Scientist: The target is the RsbT co-antagonist protein RsbRD N-terminal domain-containing protein, from bacteria.

Target sequence: MELPIYEVLQRNEQHILAEWRSKVFSQVPHVSLSGSTSKSQFTDPISYNIEKDTAVIFKWLIKNADDKDLAEALEEICRLRAVQNSKPSEALGFIWALKQVIHQLLANQKIISSNADGLIDVDERIDEIARQSFDFYCACRAQIYELTVNEIKRMYGRDAG

Starting binder sequence: SSEEDIDRTARDIAAFLDRAFEQDPGLALRYLIFLMYQASKEVAKYPPDSPEGRFARELLEFLKEAYTEYYRRALAEARRARR

Modelled complex:
């Protein structure tokens, strides 16, 4: 028998995404969220990437995307968070926000106890998201530093010793 | 036209970076690194002589030049703050 919690999550996808995105955007520096006249990954990179990646991560959570889709989305959102935050606990806050939104939804509908086994399964999938995100965040911090050093070398033409 | 598109995109990027810089010069520089990474992915994705490939390469060059400018501004701000 398919776990009923996944049907609940799927029915509430747009609501969960809206609540989750609201929490994620509240964690972004205010000045970084500007209404550009042109909406693209270059002119509005925060909104573009958050909206795209949260959709993919949620689809994976409810078993509607594959592991490659998850890894790509997590690499992208963690790179954005690594740019915005040096503190991992703040940068990875989007994961806790997702868990919080889902648990609050089930509590509001008074279906936590009837979905207890399913919620354990969902929380294990959220833990997998957290494990991959930690690794991506750390790798992205290192890459940002390396790219910064390379741009400084390019600007000044220094010999690499 | 594609040239108008790059100019409009560059102006919108510059406006975004100016707002980030006003808050935190380091944030603007880190966003520039992020944007250069994204542009590099677009360059790798398309044939070099395609419209998309040419746009991505022009954008990447704009971003590298912008990094130089914003880095110099950030250094000047840091020197003033330490006086």
């Amino acid at each position: 028998m398919e776990l009923p919690i996944y049907e609940v999550l799927q029915r509430n996808e747009q609501h969960i995404l809206a609540e989750w995105r609201s929490k994620v955007f509240s964690q972004v520096p205010h000045v970084s969220l500007s209404g550009s006249t042109s909406k693209s990954q270059f002119t509005d990179p925060i909104s573009y990437n958050i909206e795209k990646d949260t959709a993919v991560i949620f689809k994976w959570l409810i078993k509607n995307a594959d592991d490659k889709d998850l890894a790509e989305a997590l690499e992208e959102i963690c790179r954005l968070r690594a740019v915005q935050n040096s503190k991992p606990s703040e940068a990875l806050g989007f994961i806790w926000a997702l868990k919080q939104v889902i648990h609050q939804l089930l509590a509001n509908q008074k279906i936590i106890s009837s979905n207890a086994d399913g919620l354990i399964d969902v929380d294990e999938r959220i833990d997998e998201i957290a494990r991959q995100s930690f690794d991506f965040y750390c790798a992205c911090r290192a890459q940002i530093y390396e790219l910064t050093v390379n741009e400084i070398k390019r600007m000044y033409g220094r010999d690499a010793g | 036209s594609s040239e108008e598109d790059i100019d409009r995109t560059a102006r919108d990027i510059a406006a975004f970076l100016d707002r980030a810089f006003e808050q935190d010069p380091g944030l603007a520089l880190r966003y520039l690194i992020f944007l250069m990474y994204q542009a590099s992915k677009e360059v790798a994705k398309y044939p070099p002589d395609s419209p998309e490939g040419r746009f991505a390469r022009e954008l990447l060059e704009f971003l590298k030049e912008a990094y130089t400018e914003y880095y110099r501004r950030a250094l000047a701000e840091a020197r003033r703050a330490r006086r």

Colleague: Every structure and binding outcome here comes from prediction rather than measurement.

Scientist: Do Y31W and A39G in the binder's second helix damage the interface?

Colleague: Yes, predicted binding suffers badly. Tyr31 originally lies against target Ile46, Val83 and Gln84, hydrogen-bonding to the glutamine, while Ala39 touches target Phe42. The mutant has no reliable placement. Tryptophan may be too bulky and glycine may loosen the helix, but their effects can't be separated.

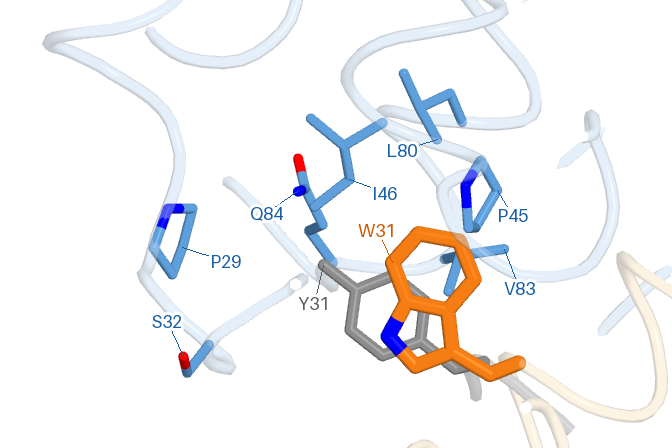
Y31W near target Ile46, Val83 and Gln84, with the old side chain gray, the new one orange and target residues blue. Only one of the repeated predictions is pictured each time, with dashes for its possible hydrogen bonds; the text goes by what most predictions agree on, which may be fewer bonds.

Scientist: Do I13W and T68V make it bind better?

Colleague: No, it is predicted to bind far worse. In helix one, Ile13 rests on target Phe42 and Thr43; in helix three, Thr68 meets target Met155 and hydrogen-bonds to Arg154. No dependable complex emerges. Crowding by tryptophan or the loss of threonine's hydroxyl could be responsible.

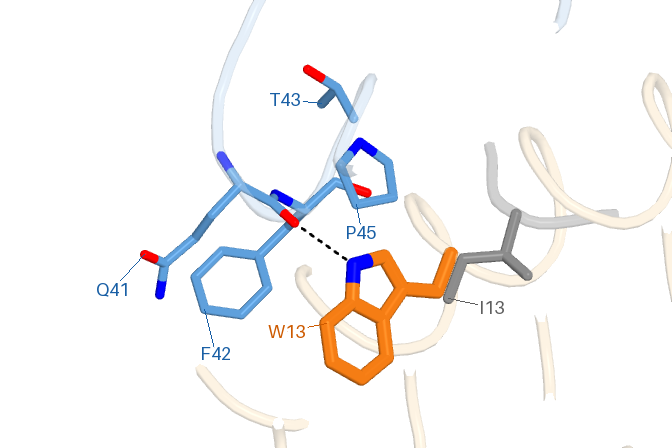
I13W beside target Phe42 and Thr43.

Scientist: Do Q38S and A39G strengthen binding?

Colleague: Yes, predicted binding strengthens, making this the incumbent. Both original residues touch target Phe42. Ser38 instead hydrogen-bonds to target Arg79, and Gly39 makes no lasting contact. Binder Thr9 and Asp12 now reach Phe42, while Leu35 and Glu42 leave it. Smaller side chains may let the ring settle differently. Evidently Gly39 can be tolerated, casting suspicion on Trp31 earlier.

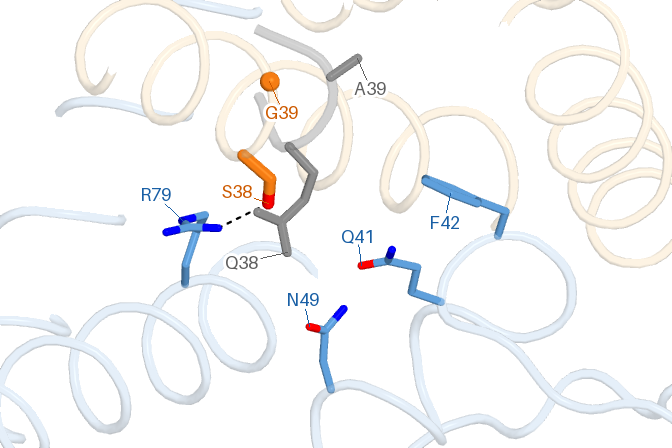
Q38S and A39G near target Phe42 and Arg79.

Scientist: Can you tell me whether Y37W with K41Y harms the interface?

Colleague: Binding likely holds about level, so the incumbent stays. Tyr37 contacts target Arg79, Gln143 and Ile144. Trp37 extends to Val83, Cys140 and Leu147 but gives up a hydrogen bond to Gln143. Replacing Lys41 with tyrosine turns a contact with target Glu75 into a hydrogen bond and adds Arg79. Broader contact brings no evident benefit here.

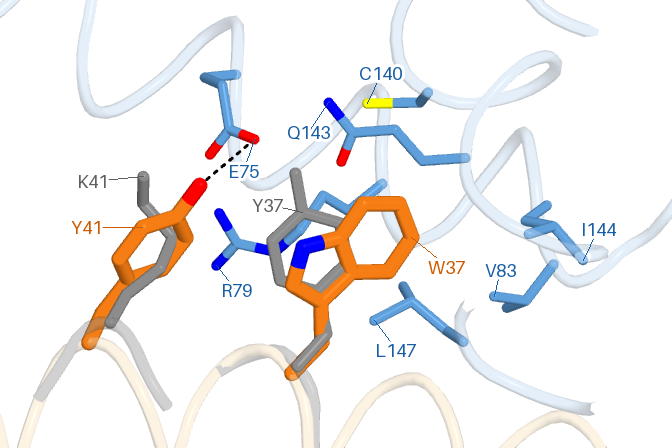
Y37W and K41Y among target Glu75, Arg79, Gln143 and Leu147.

Scientist: Is binding better with I13K and Y71I?

Colleague: No, the prediction is much worse. Lys13 touches target Phe42 as the isoleucine does, and Ile71 in helix three keeps the tyrosine's contact with target Met155. The contacts explain little, though placing a charge against Phe42 or removing an aromatic ring could be costly.

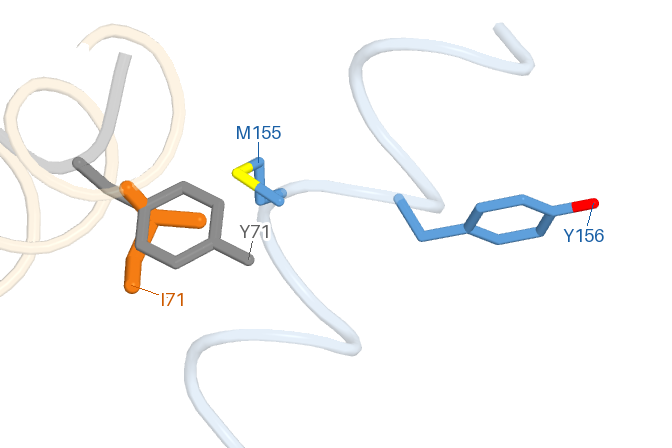
Y71I beside target Met155 and Tyr156.

Scientist: Do F34V and M36Y tighten the interaction?

Colleague: No, modelled binding gets far weaker. The binder's Phe34 sits among target Ile46, Glu76, Arg79, Leu80 and Val83, and its Met36 leans on target Glu151. The mutant can't be positioned with any certainty. Valine may underfill that largely hydrophobic site, or tyrosine may fit poorly where flexible methionine sits.

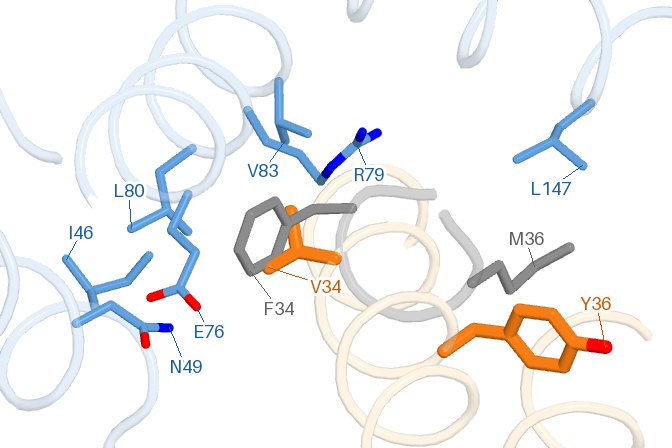
F34V and M36Y with target Ile46, Arg79, Leu80, Val83 and Leu147.

Scientist: Would I33R and F34M hurt the interface?

Colleague: Yes, binding likely suffers severely. Ile33 nestles against target Ile144, Leu147 and Thr148, next to Phe34's site. Again, no trustworthy arrangement appears. Arginine brings charge to a mostly nonpolar patch, a plausible penalty, though methionine's share is unknown.

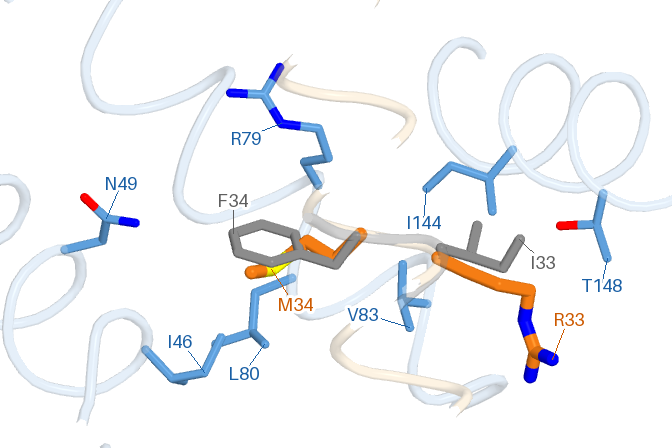
I33R and F34M near target Leu80, Val83, Ile144 and Thr148.

Scientist: Do D12E and G39A improve binding?

Colleague: Yes, predicted binding goes up, and both substitutions join Ser38 in the incumbent. Asp12 touches target Phe42 and Thr43; the longer Glu12 keeps Thr43 and hydrogen-bonds to target Ser36. The restored Ala39 meets Phe42, as binder Leu35 and Ser38 now do. Extra reach and alanine's preference for helices could both contribute.

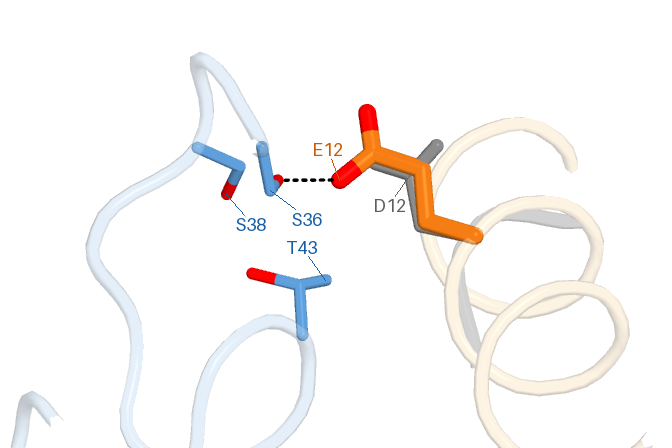
D12E near target Ser36, Ser38 and Thr43, with the old binder laid onto the new pose.

Scientist: Do R8Q and Y31R strengthen binding?

Colleague: No, it is expected to be far weaker, and the binder finds no convincing position. Arg8 in helix one has no persistent target partner, whereas Tyr31 covers target Ile46 and Val83 and bonds to Gln84. Losing tyrosine seems the likelier cause, consistent with the Trp31 mutant, although neither changes it alone.

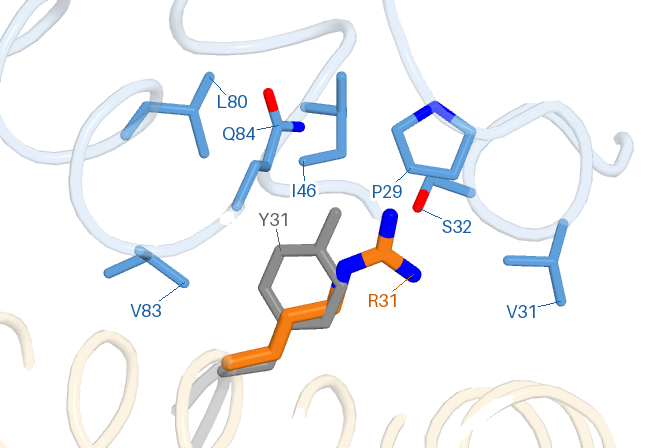
Y31R near target Ile46, Val83 and Gln84, with the mutant laid onto the earlier design's pose.

Scientist: Could you tell me whether E12F and T68H damage the interface?

Colleague: They likely do, heavily. Phe12 keeps target Thr43 but cannot make glutamate's hydrogen bond to Ser36. Thr68 only grazes target Arg154 and Met155, and His68 similarly skims Glu151 and Met155. Binder Ile33 and Met36 also lose target Thr148 and Glu151, respectively, so the disturbance may spread beyond the substitutions.

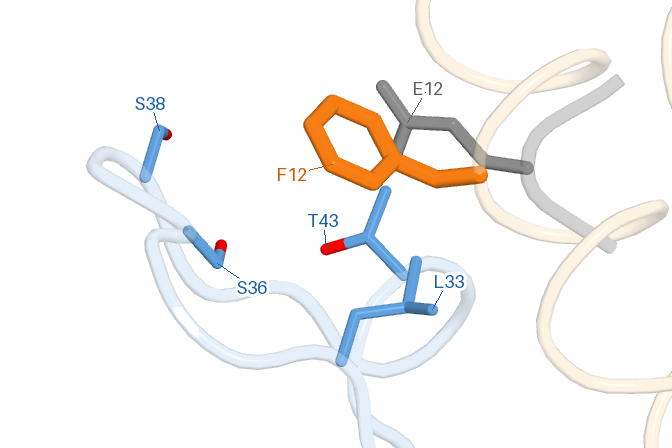
E12F beside target Leu33, Ser36 and Thr43.

Scientist: Does it bind better with Y37H and A39S?

Colleague: No, far worse in the prediction. Tyr37 spans target Arg79, Gln143 and Leu147; the smaller histidine reaches only Arg79, albeit with a hydrogen bond. Ser39 retains alanine's contact with target Phe42 but puts a hydroxyl beside the ring. Reduced nonpolar coverage may outweigh the new bond.

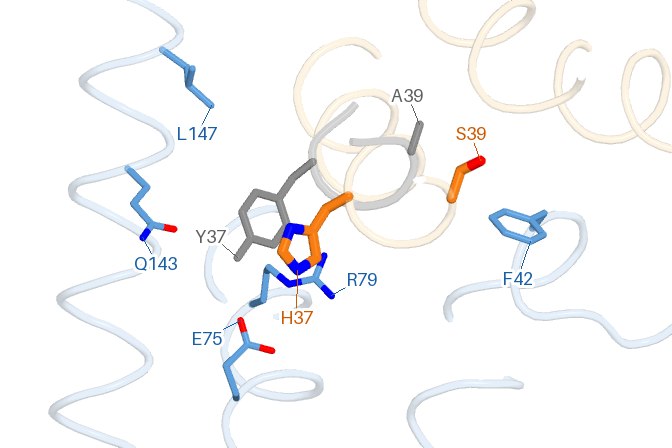
Y37H and A39S with target Phe42, Arg79, Gln143 and Leu147.

Scientist: Do A20Y and F34L make binding stronger?

Colleague: Yes, computed binding strengthens, and this becomes the incumbent. Ala20 in helix one has no regular target contact, but tyrosine reaches target His30 and Ile46. Leu34 keeps phenylalanine's contacts with target Arg79 and Val83, giving up Leu80. Binder Tyr37 gains a hydrogen bond to Arg79, while Glu12 loses its bond to target Ser36. Tyr20's added surface plausibly helps, but its effect isn't isolated.

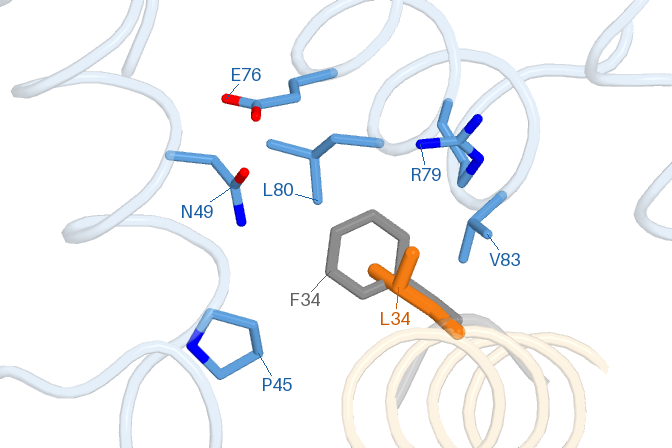
F34L beside target Arg79, Leu80 and Val83.

Scientist: Are E12D and A39E damaging?

Colleague: Yes, predicted binding falls sharply. Asp12 touches target Thr43 just as glutamate does. Glu39, unlike alanine, hardly meets target Phe42, and binder Leu35, Ser38 and Glu42 all lose that ring. Since earlier incumbents accommodate Asp12, I suspect the bigger, charged residue at 39.

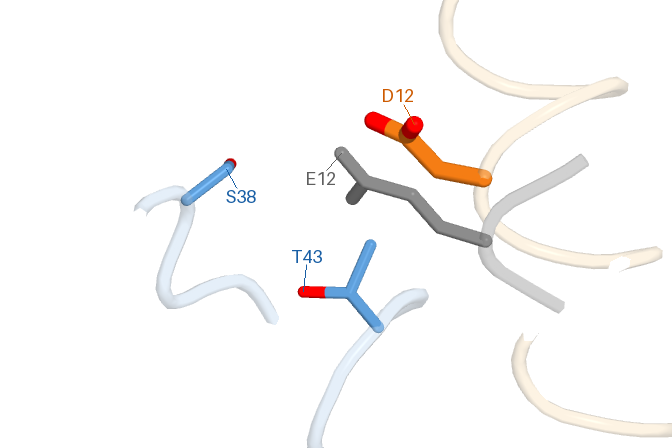
E12D near target Ser38 and Thr43.

Scientist: Does binding go up with E42Q and L59H?

Colleague: No, it is expected to drop steeply. Binder Glu42 and helix three's Leu59 both rest against target Phe42. Gln42 switches to a hydrogen bond with target Gln41, and His59 only brushes the ring. Binder Ile13 loses Phe42 too, and Tyr20 and Gln23 leave target His30. Opening the enclosure around Phe42 may unsettle that whole target loop.

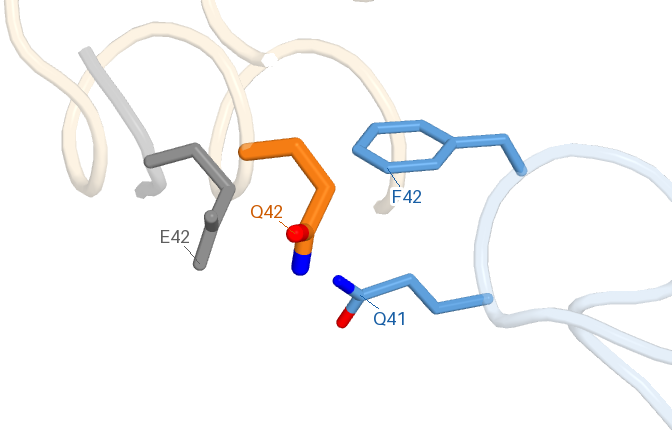
E42Q beside target Gln41 and Phe42.

Scientist: Do I33W and T68S strengthen the interaction?

Colleague: No, it is modelled as far weaker. Trp33 keeps target Ile144 and Leu147 but trades isoleucine's Thr148 and Glu151 for Arg79, Val83 and Gln143. Ser68 swaps threonine's contact with target Met155 for a hydrogen bond to Arg154. The binder moves, pulling Phe16 and Tyr20 off target Ile46. Perhaps the large ring levers it out of place.

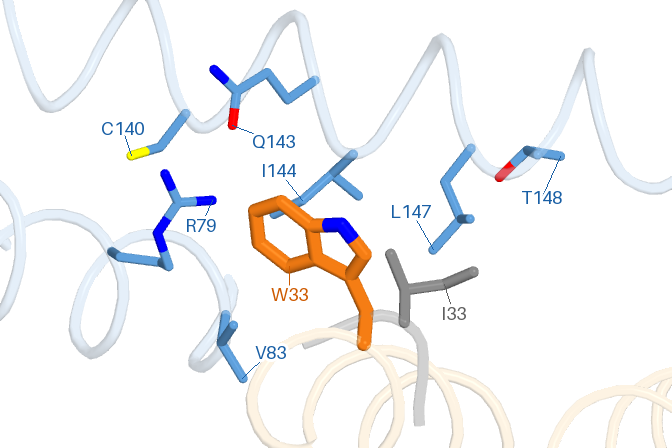
I33W among target Arg79, Val83, Ile144 and Leu147.

Scientist: Would Q23D and K64Q damage the interface?

Colleague: Yes, binding likely suffers greatly. Gln23 in helix one hydrogen-bonds to target His30, and Lys64 in helix three lies against target Arg154 despite their like charges. Neither replacement holds a target contact. The binder shifts, and Tyr20 loses target His30 and Ile46. Any relief from charge repulsion apparently fails to compensate.

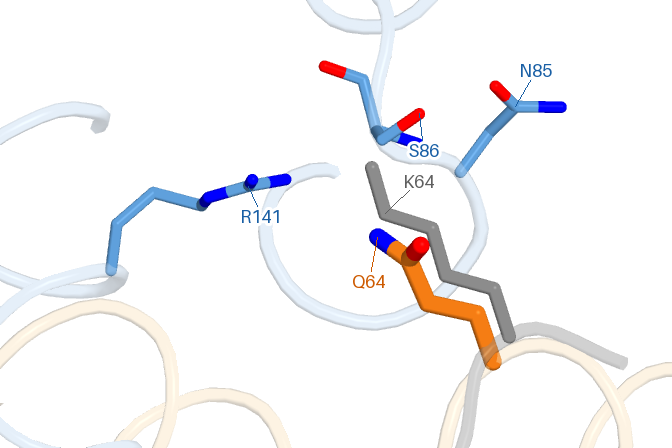
K64Q with target Asn85, Ser86 and Arg141, the old binder laid onto the new pose.

Scientist: Do Q23L and L34V make it bind better?

Colleague: No, it is predicted to bind worse. Leu23 cannot make glutamine's hydrogen bond and loses target His30. Val34 retains leucine's contacts with target Arg79 and Val83 and adds Ile144, but binder Tyr31 stops packing against target Gln84, and Tyr37 loses its bond to Arg79. The missing polar link or valine's poorer fit in a helix could contribute.

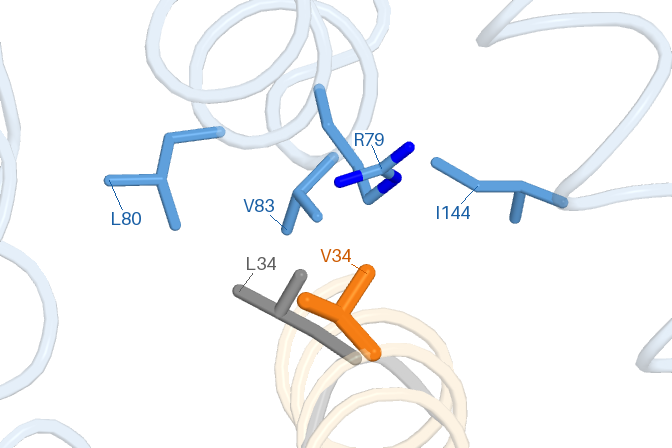
L34V near target Arg79, Val83 and Ile144.

Scientist: Do I13E and S38I strengthen binding?

Colleague: No, computed binding gets much weaker. Replacing Ile13 with glutamate exchanges target Phe42 for a hydrogen bond to Tyr156. Ile38 keeps serine's contact with Phe42 and adds target Gln41, while binder Tyr20 and Gln23 lose target His30. As with Lys13, charge may be unwelcome here, though extra bulk at 38 could also matter.

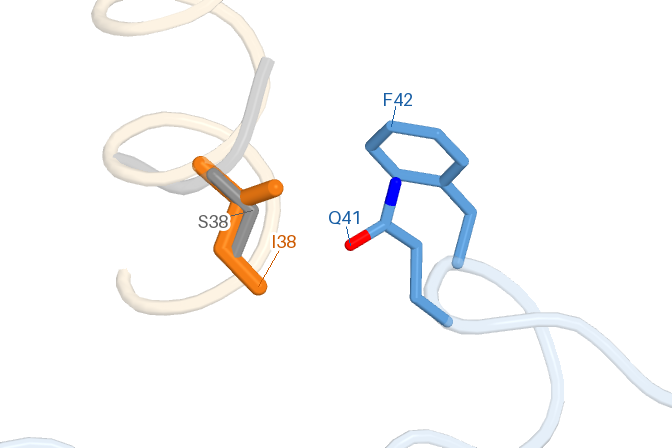
S38I beside target Gln41 and Phe42.

Scientist: Which design is best overall?

Colleague: The incumbent carrying D12E, A20Y, F34L and Q38S. Its interface is confidently modelled, and its predicted binding is far better than the starting binder's.

Its sequence is: SSEEDIDRTAREIAAFLDRYFEQDPGLALRYLILLMYSASKEVAKYPPDSPEGRFARELLEFLKEAYTEYYRRALAEARRARR

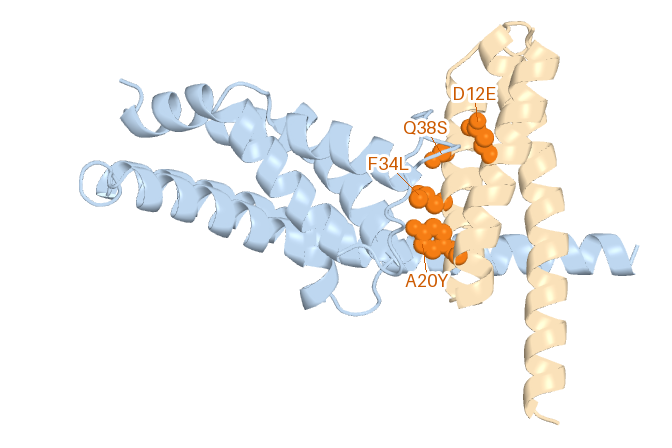
The whole final complex, with the target pale blue, the binder pale orange and side chains that differ from the start as orange spheres.

Scientist: What does this target want from a binder?

Colleague: Substitutions come in pairs, so individual preferences are inferences. The predictions favor enclosing target Phe42 with the binder's hydrophobic Ile13, Leu35 and Leu59, leaving room through small residues at 38 and 39. Nearby, they favor Tyr20 against target His30 and Ile46, Gln23 bonding to His30, and an acidic residue at 12 beside target Thr43.

Along binder helix two, they favor Tyr31 at target Ile46, Val83 and Gln84, a medium aliphatic residue at 33 against target Ile144 and Leu147, leucine or phenylalanine at 34, and a large aromatic at 37 over target Arg79. In helix three, the best design keeps Tyr67, Thr68 and Tyr71 around target Met155.

The predictions argue against charge at binder positions 13, 33 and 39, tryptophan at 13, 31 and 33, valine at 34, and trading nonpolar packing for a new hydrogen bond.